Client: The target is a cyclic nucleotide-binding domain-containing protein from unclassified Armatimonadota.

Target sequence: MGLLENLRHSYLVEGLTNDEIAAVASVADEMSFAADEDIIREGELATEIYVLLEGKVRVTTSTGEIIARLGPGAVFGELALFQHDDRTATVTADTAAVLARASASSLNALIDSNPGAGVKVLRNLGKTLCQRLRSSNVQLEAVLASL

Starting minibinder: SILYRMLKILLSAFREILKHGGDDDDDAEEFFEETTEAMEEVLENTDDEEDQELLEEFLEETRELFREYRQ

Co-folded model of the target and the binder:
């Protein structure tokens, strides 16, 4: 069960060819976290995008309130592609977890060098953001996108 | 505001799509339609006057960008 195969289930790569998905995977790292280990800390500069591959994570506010729990397939932090803002919440492994991580700069470089794939990735992100915008809990969806 | 952040992201994504669209208008037009439809739906369903103003501003900006792209 490799990184490439797990990425195929992500909305981020919908409609990409196998070669294009492999290009996305080539700029990503597989990361493992133990339960209760922080993956993202609120206030850190947003520089990476994550896809949850195995396990569960929880999203907490500065007061310690858990506002979401995410399972495999979840993408978060995609705003790093467009903005250089601080993370708006903390993400912590709820169980032992495996994630794909890619730097925003590497993804942006890939998008620039492979415009066919790049436009598809941006369209997929936009479609998801539109769905989040329509959500009855738009506040939560905006936090997840800005992680 | 939270809505402002989401709208800013959508507009930024649209700008990048237009920058990289080249000769393929299908992706840009599809994104434009999906994005404006989403903004219009939220505008129709929100009671918040500031949110309405934000949505109207971003809708106008999105339409202007697409109009310029097609020229």
């Amino acid at each position: 069960m490799g990184l490439l195969e797990n990425l195929r289930h992500s909305y981020l790569v919908e409609g990409l060819t196998n070669d294009e998905i492999a290009a996305v995977a080539s700029v990503a790292d597989e990361m493992s976290f133990a339960a209760d280990e922080d993956i993202i800390r609120e206030g850190e500069l947003a520089t990476e995008i994550y896809v949850l591959l195995e396990g569960k994570v929880r999203v907490t506010t500065s007061t310690g309130e858990i506002i979401a729990r995410l399972g495999p397939g979840a993408v978060f932090g995609e705003l790093a592609l467009f903005q250089h803002d601080d993370r708006t919440a903390t993400v912590t492994a709820d169980t032992a977890a495996v994630l794909a991580r890619a730097s925003a700069s590497s993804l942006n470089a890939l998008i620039d060098s492979n415009p066919g794939a790049g436009v598809k990735v941006l369209r997929n992100l936009g479609k998801t953001l539109c769905q989040r915008l329509r959500s009855s809990n738009v506040q939560l969806e905006a936090v997840l996108a800005s992680l | 505001s939270i809505l402002y952040r989401m709208l800013k992201i959508l507009l930024s994504a649209f700008r990048e799509i237009l920058k990289h669209g080249g000769d393929d208008d299908d992706d840009a037009e599809e994104f434009f339609e999906e994005t404006t439809e989403a903004m219009e739906e939220v505008l129709e369903n929100t009671d918040d006057e500031e949110d309405q103003e934000l949505l109207e501003e971003f809708l106008e900006e999105t339409r202007e960008l697409f109009r310029e792209y097609r020229q």

Consultant: Every structure and every effect on binding here is computed rather than measured.

Client: What does the swap F31K do to the binder?

Consultant: It gives a large predicted loss. F31 lies against target R123 and G126, whereas the lysine variant has no reliable binding pose. A positive charge probably suits that spot beside an arginine poorly. The starting design remains the template.

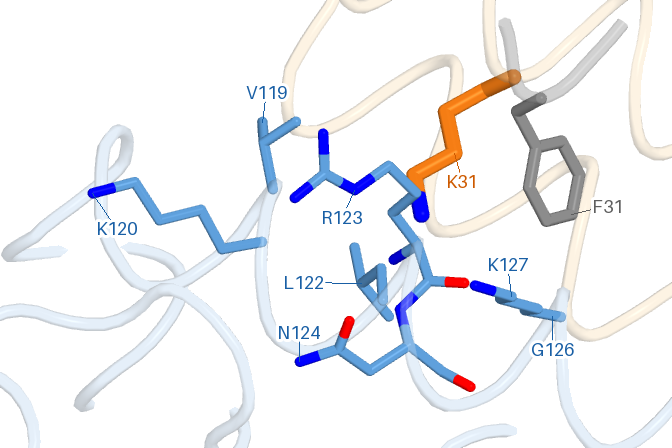
F31K laid onto the earlier pose near R123 and G126, with the old side chain gray, the new one orange and target residues blue. These views use one predicted model apiece and draw its polar contacts as dashes; the text counts only contacts that most of the models share.

Client: And E16F, I17Q and F31T together?

Consultant: Predicted affinity is lower. F16 reaches target I111 and V119, but Q17 leaves L122 for V119, and T31 only grazes R123. Binder H20 also loses its hydrogen bond to target D112. The smaller or more polar replacements may cover the surface less well.

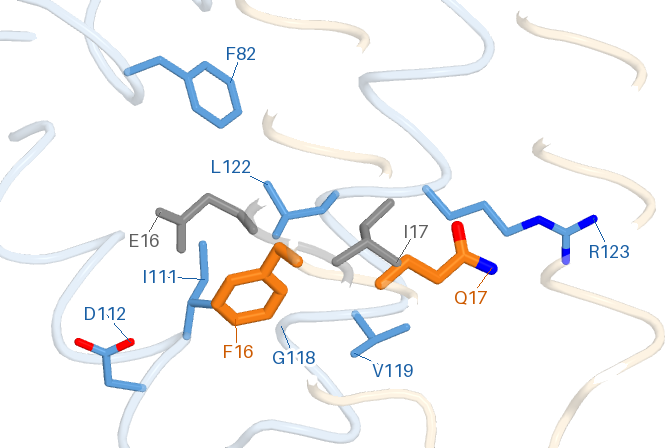
E16F and I17Q near target I111, V119 and L122.

Client: What about A38I?

Consultant: That is predicted to be damaging. Isoleucine keeps target C130 and adds R134, but elsewhere contacts shift, and binder E30 loses its salt bridge to target R123. The extra bulk may disturb how the helix sits.

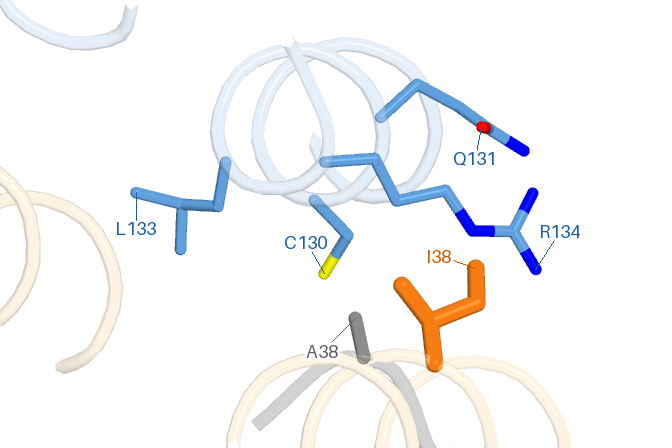
A38I beside target C130 and R134.

Client: The next step pairs L3E with R5L.

Consultant: This is expected to be a much weaker binder. L3 only brushes target L133, and R5 target T88 and S146, yet the variant has no trustworthy pose. Such faint contacts don't explain the loss.

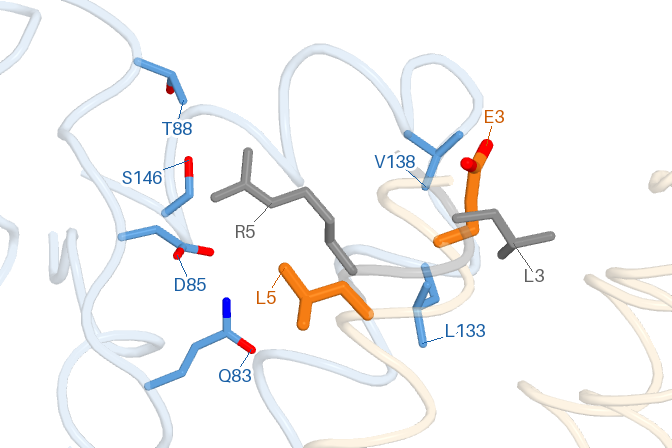
L3E and R5L with target D85, T88, L133 and S146.

Client: How do E16R and E34I fare?

Consultant: They bring a predicted gain and become the template. Binder E16 sits near target D112, a like charge; arginine makes a salt bridge there and a hydrogen bond to N108. I34 rests on target K127 and C130, which glutamate hardly reaches. Relieved repulsion and better nonpolar packing could both contribute.

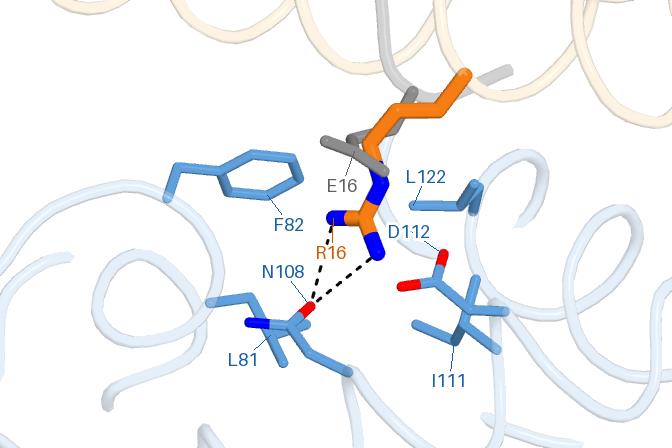
E16R near target N108, D112 and L122.

Client: And R5A alone?

Consultant: It is predicted to be tolerated, with no real change. Here R5 just skims target Q83 and alanine makes no lasting contact, so there seems little to lose. The template stays.

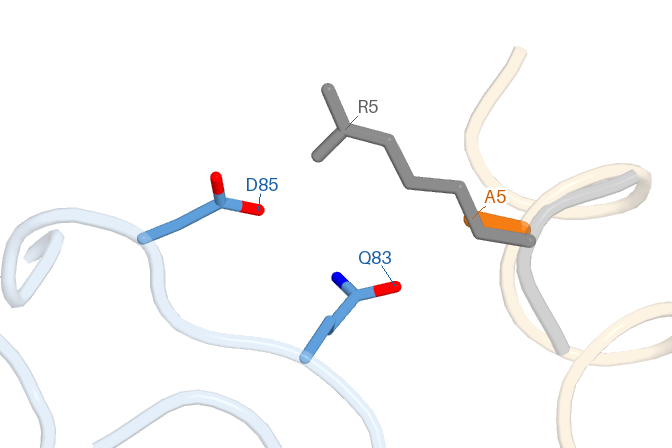
R5A near target Q83 and D85.

Client: What about R5M, L10K and S12N?

Consultant: Predicted affinity is far lower, and no dependable pose emerges. Binder R5 and S12 have only marginal contacts, whereas L10 nestles against target G126, L129 and C130. A charge in that nonpolar patch is the likeliest cause, though it isn't isolated.

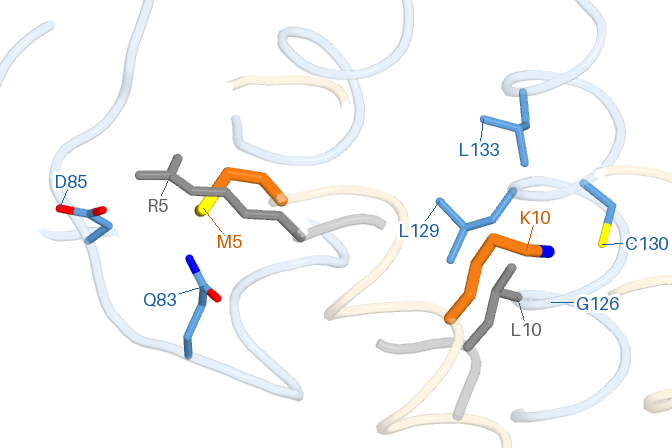
L10K and R5M with target Q83, G126, L129 and C130.

Client: Then A13V with D27W?

Consultant: Predicted affinity holds level, so neither is kept. Valine touches target F82, as alanine does. Tryptophan lies on target V119 and R123 but gives up aspartate's salt bridge, perhaps an even trade.

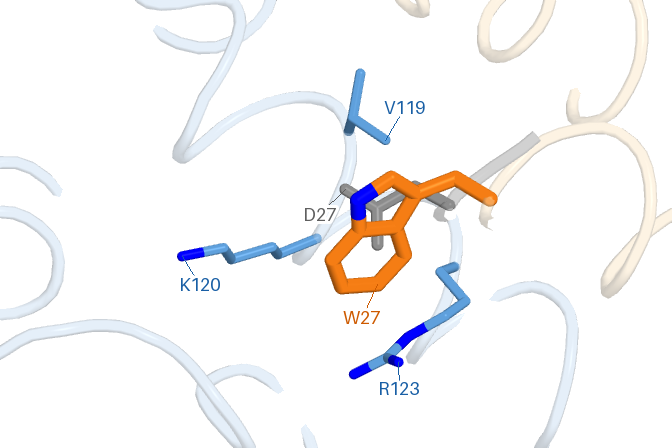
D27W beside target V119, K120 and R123.

Client: What happens with L10K, I17V and E41D?

Consultant: The predicted loss is large, with no credible pose. The shorter side chains could weaken I17's packing around target L122 and E41's salt bridge to target R134. But both variants carrying L10K lose their pose, which points toward the lysine.

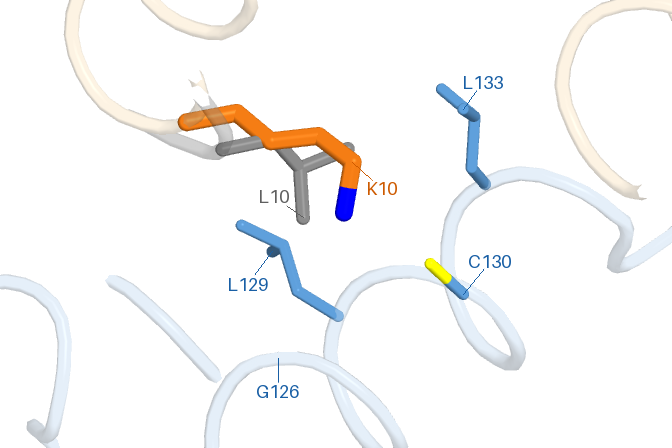
L10K laid onto the earlier pose beside target G126, L129 and C130.

Client: And A13I by itself?

Consultant: It is expected to be a stronger binder, and becomes the template. Isoleucine keeps target F82 and also reaches L122, which neither alanine nor valine does. It apparently fills the hydrophobic space between them.

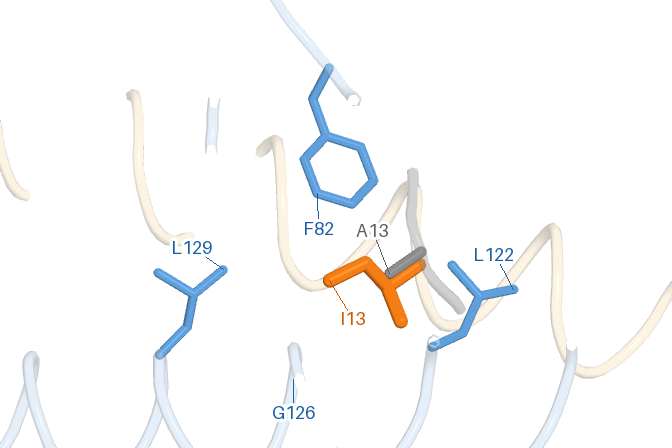
A13I with target F82 and L122.

Client: What does H20K do?

Consultant: Predicted affinity is about the same. Histidine's hydrogen bond to target D112 becomes a salt bridge, and lysine touches I111. One polar link probably just substitutes for another, and the template stands.

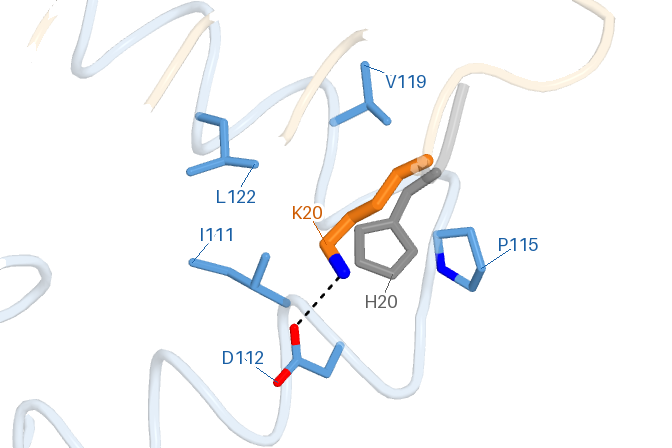
H20K near target I111 and D112.

Client: And H20K combined with M6Q?

Consultant: The pair is predicted to be neutral. K20 now lies along target I111, V119 and L122. Q6 retains target L133 but loses methionine's contacts with R132 and V138, which seem dispensable.

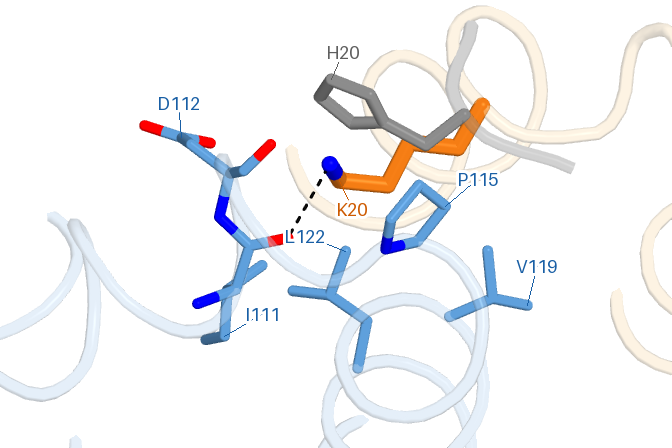
H20K with target I111, V119 and L122.

Client: What about M6Q with I17V?

Consultant: Both are predicted to be tolerated, without a gain. Q6 again holds target L133, while V17 keeps L122 and lets go of R123. That makes I17V a less likely cause of the earlier loss with L10K and E41D.

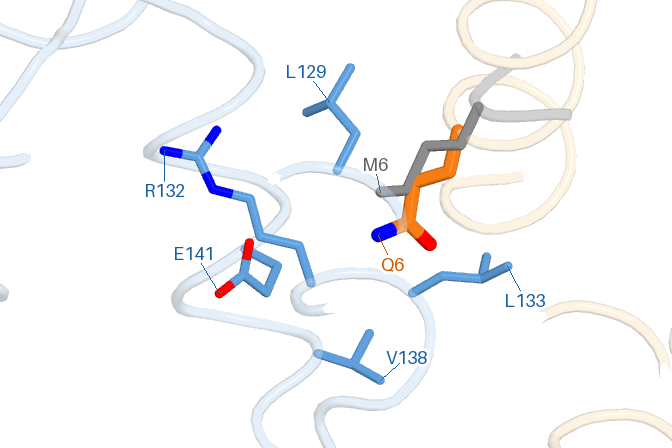
M6Q near target R132, L133 and V138.

Client: The next step is L3M, D27Q and F31L.

Consultant: There is no appreciable predicted change, and the template stays. M3 settles on target L133, and Q27 replaces the salt bridge to R123 with a hydrogen bond. L31 loses R123 but still covers G126, suggesting that a sizeable nonpolar side chain can serve without a ring.

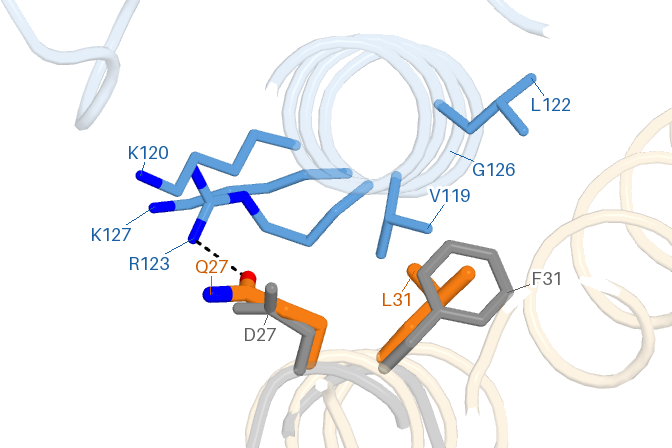
F31L and D27Q near target V119, R123 and G126.

Client: How about R16E with E37K?

Consultant: This is expected to be a weaker binder. Position 16 loses its bonds to target N108 and D112 and again faces a like charge. E37 only grazes target R134, and K37 has no stable contact. The reversal at 16 probably dominates, although K37 also puts a positive charge near an arginine.

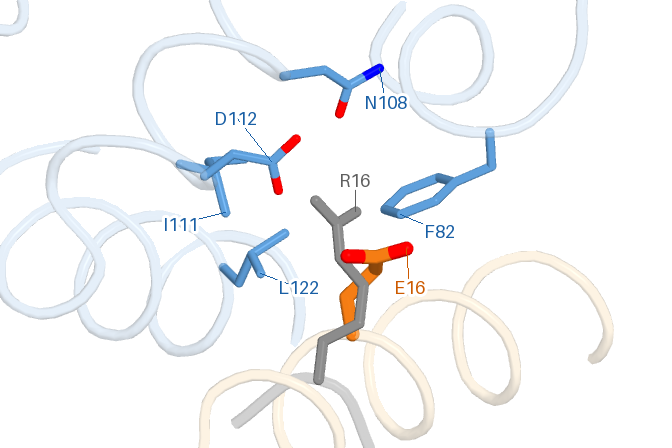
R16E near target F82, N108 and D112.

Client: And I9A, H20K and D27Y?

Consultant: Together they are predicted to be advantageous, and form the new template. A9 keeps target F82 but releases L79 and L129, while binder R5 gains hydrogen bonds to target Q83, possibly using the freed room. K20 trades histidine's bond to target D112 for one to the I111 backbone. Y27 gives up the salt bridge and spreads over target V119, K120 and R123. H20K alone is neutral in the predictions, so the gain seems to involve the other swaps.

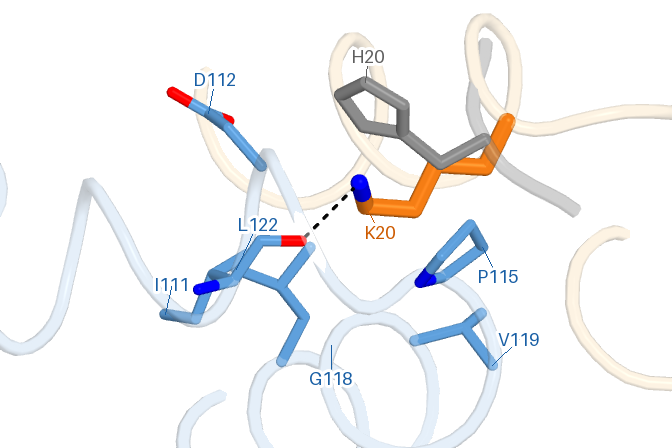
H20K beside target I111, V119 and L122.

Client: What do R5Y and M6W do?

Consultant: Predicted affinity falls. Tryptophan touches more of the target than methionine, adding L129, V138 and E141. Tyrosine, however, loses the hydrogen bonds to target Q83 and the salt bridge to D85 that R5 has in this template. Those may outweigh the added packing, or tryptophan may be too bulky.

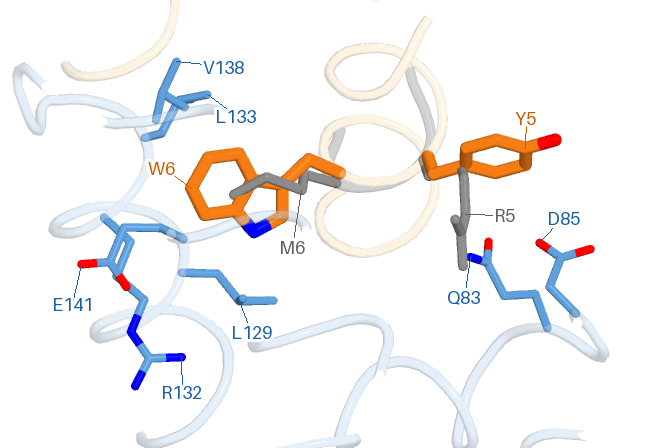
R5Y and M6W with target Q83, D85, L133 and V138.

Client: And K20N?

Consultant: It is predicted to be tolerated, with affinity much the same. Asparagine loses the backbone bond to target I111 and only brushes P115 and V119, so lysine's contacts appear to add little. The template keeps K20.

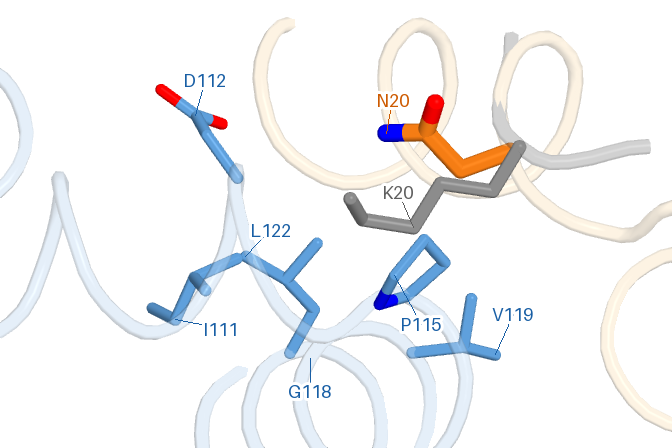
K20N near target I111, P115 and V119.

Client: Which design is best overall?

Consultant: The template carrying I9A, A13I, E16R, H20K, D27Y and E34I, whose predicted affinity is far higher than the start's.

Final sequence: SILYRMLKALLSIFRRILKKGGDDDDYAEEFFEITTEAMEEVLENTDDEEDQELLEEFLEETRELFREYRQ

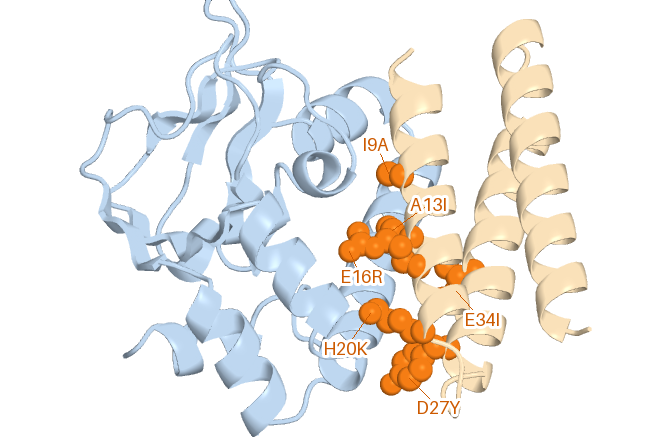
The final complex, with the target pale blue, the binder pale orange and side chains that differ from the start as orange spheres.

Client: What does this target want from a binder?

Consultant: The predictions favor a hydrophobic core drawn from both binder helices: leucine at 10 against target G126, L129 and C130, isoleucine at 13 spanning F82 and L122, and phenylalanine or leucine at 31 over G126. Isoleucine or valine suits 17. Small A9, aromatic Y27 and nonpolar I34 belong to favored combinations, though none is tested alone.

Around that core, they favor complementary charges: arginine at 16 for target D112, and probably at 5 for Q83 and D85 once it can reach them. Binder glutamates 30, 37 and 41 pair with target R123, K127 and R134 in the final model. Position 20 is permissive, and 6 accepts glutamine. The predictions argue against lysine at 31 and probably at 10, an acid at 16, and the bulk of isoleucine at 38.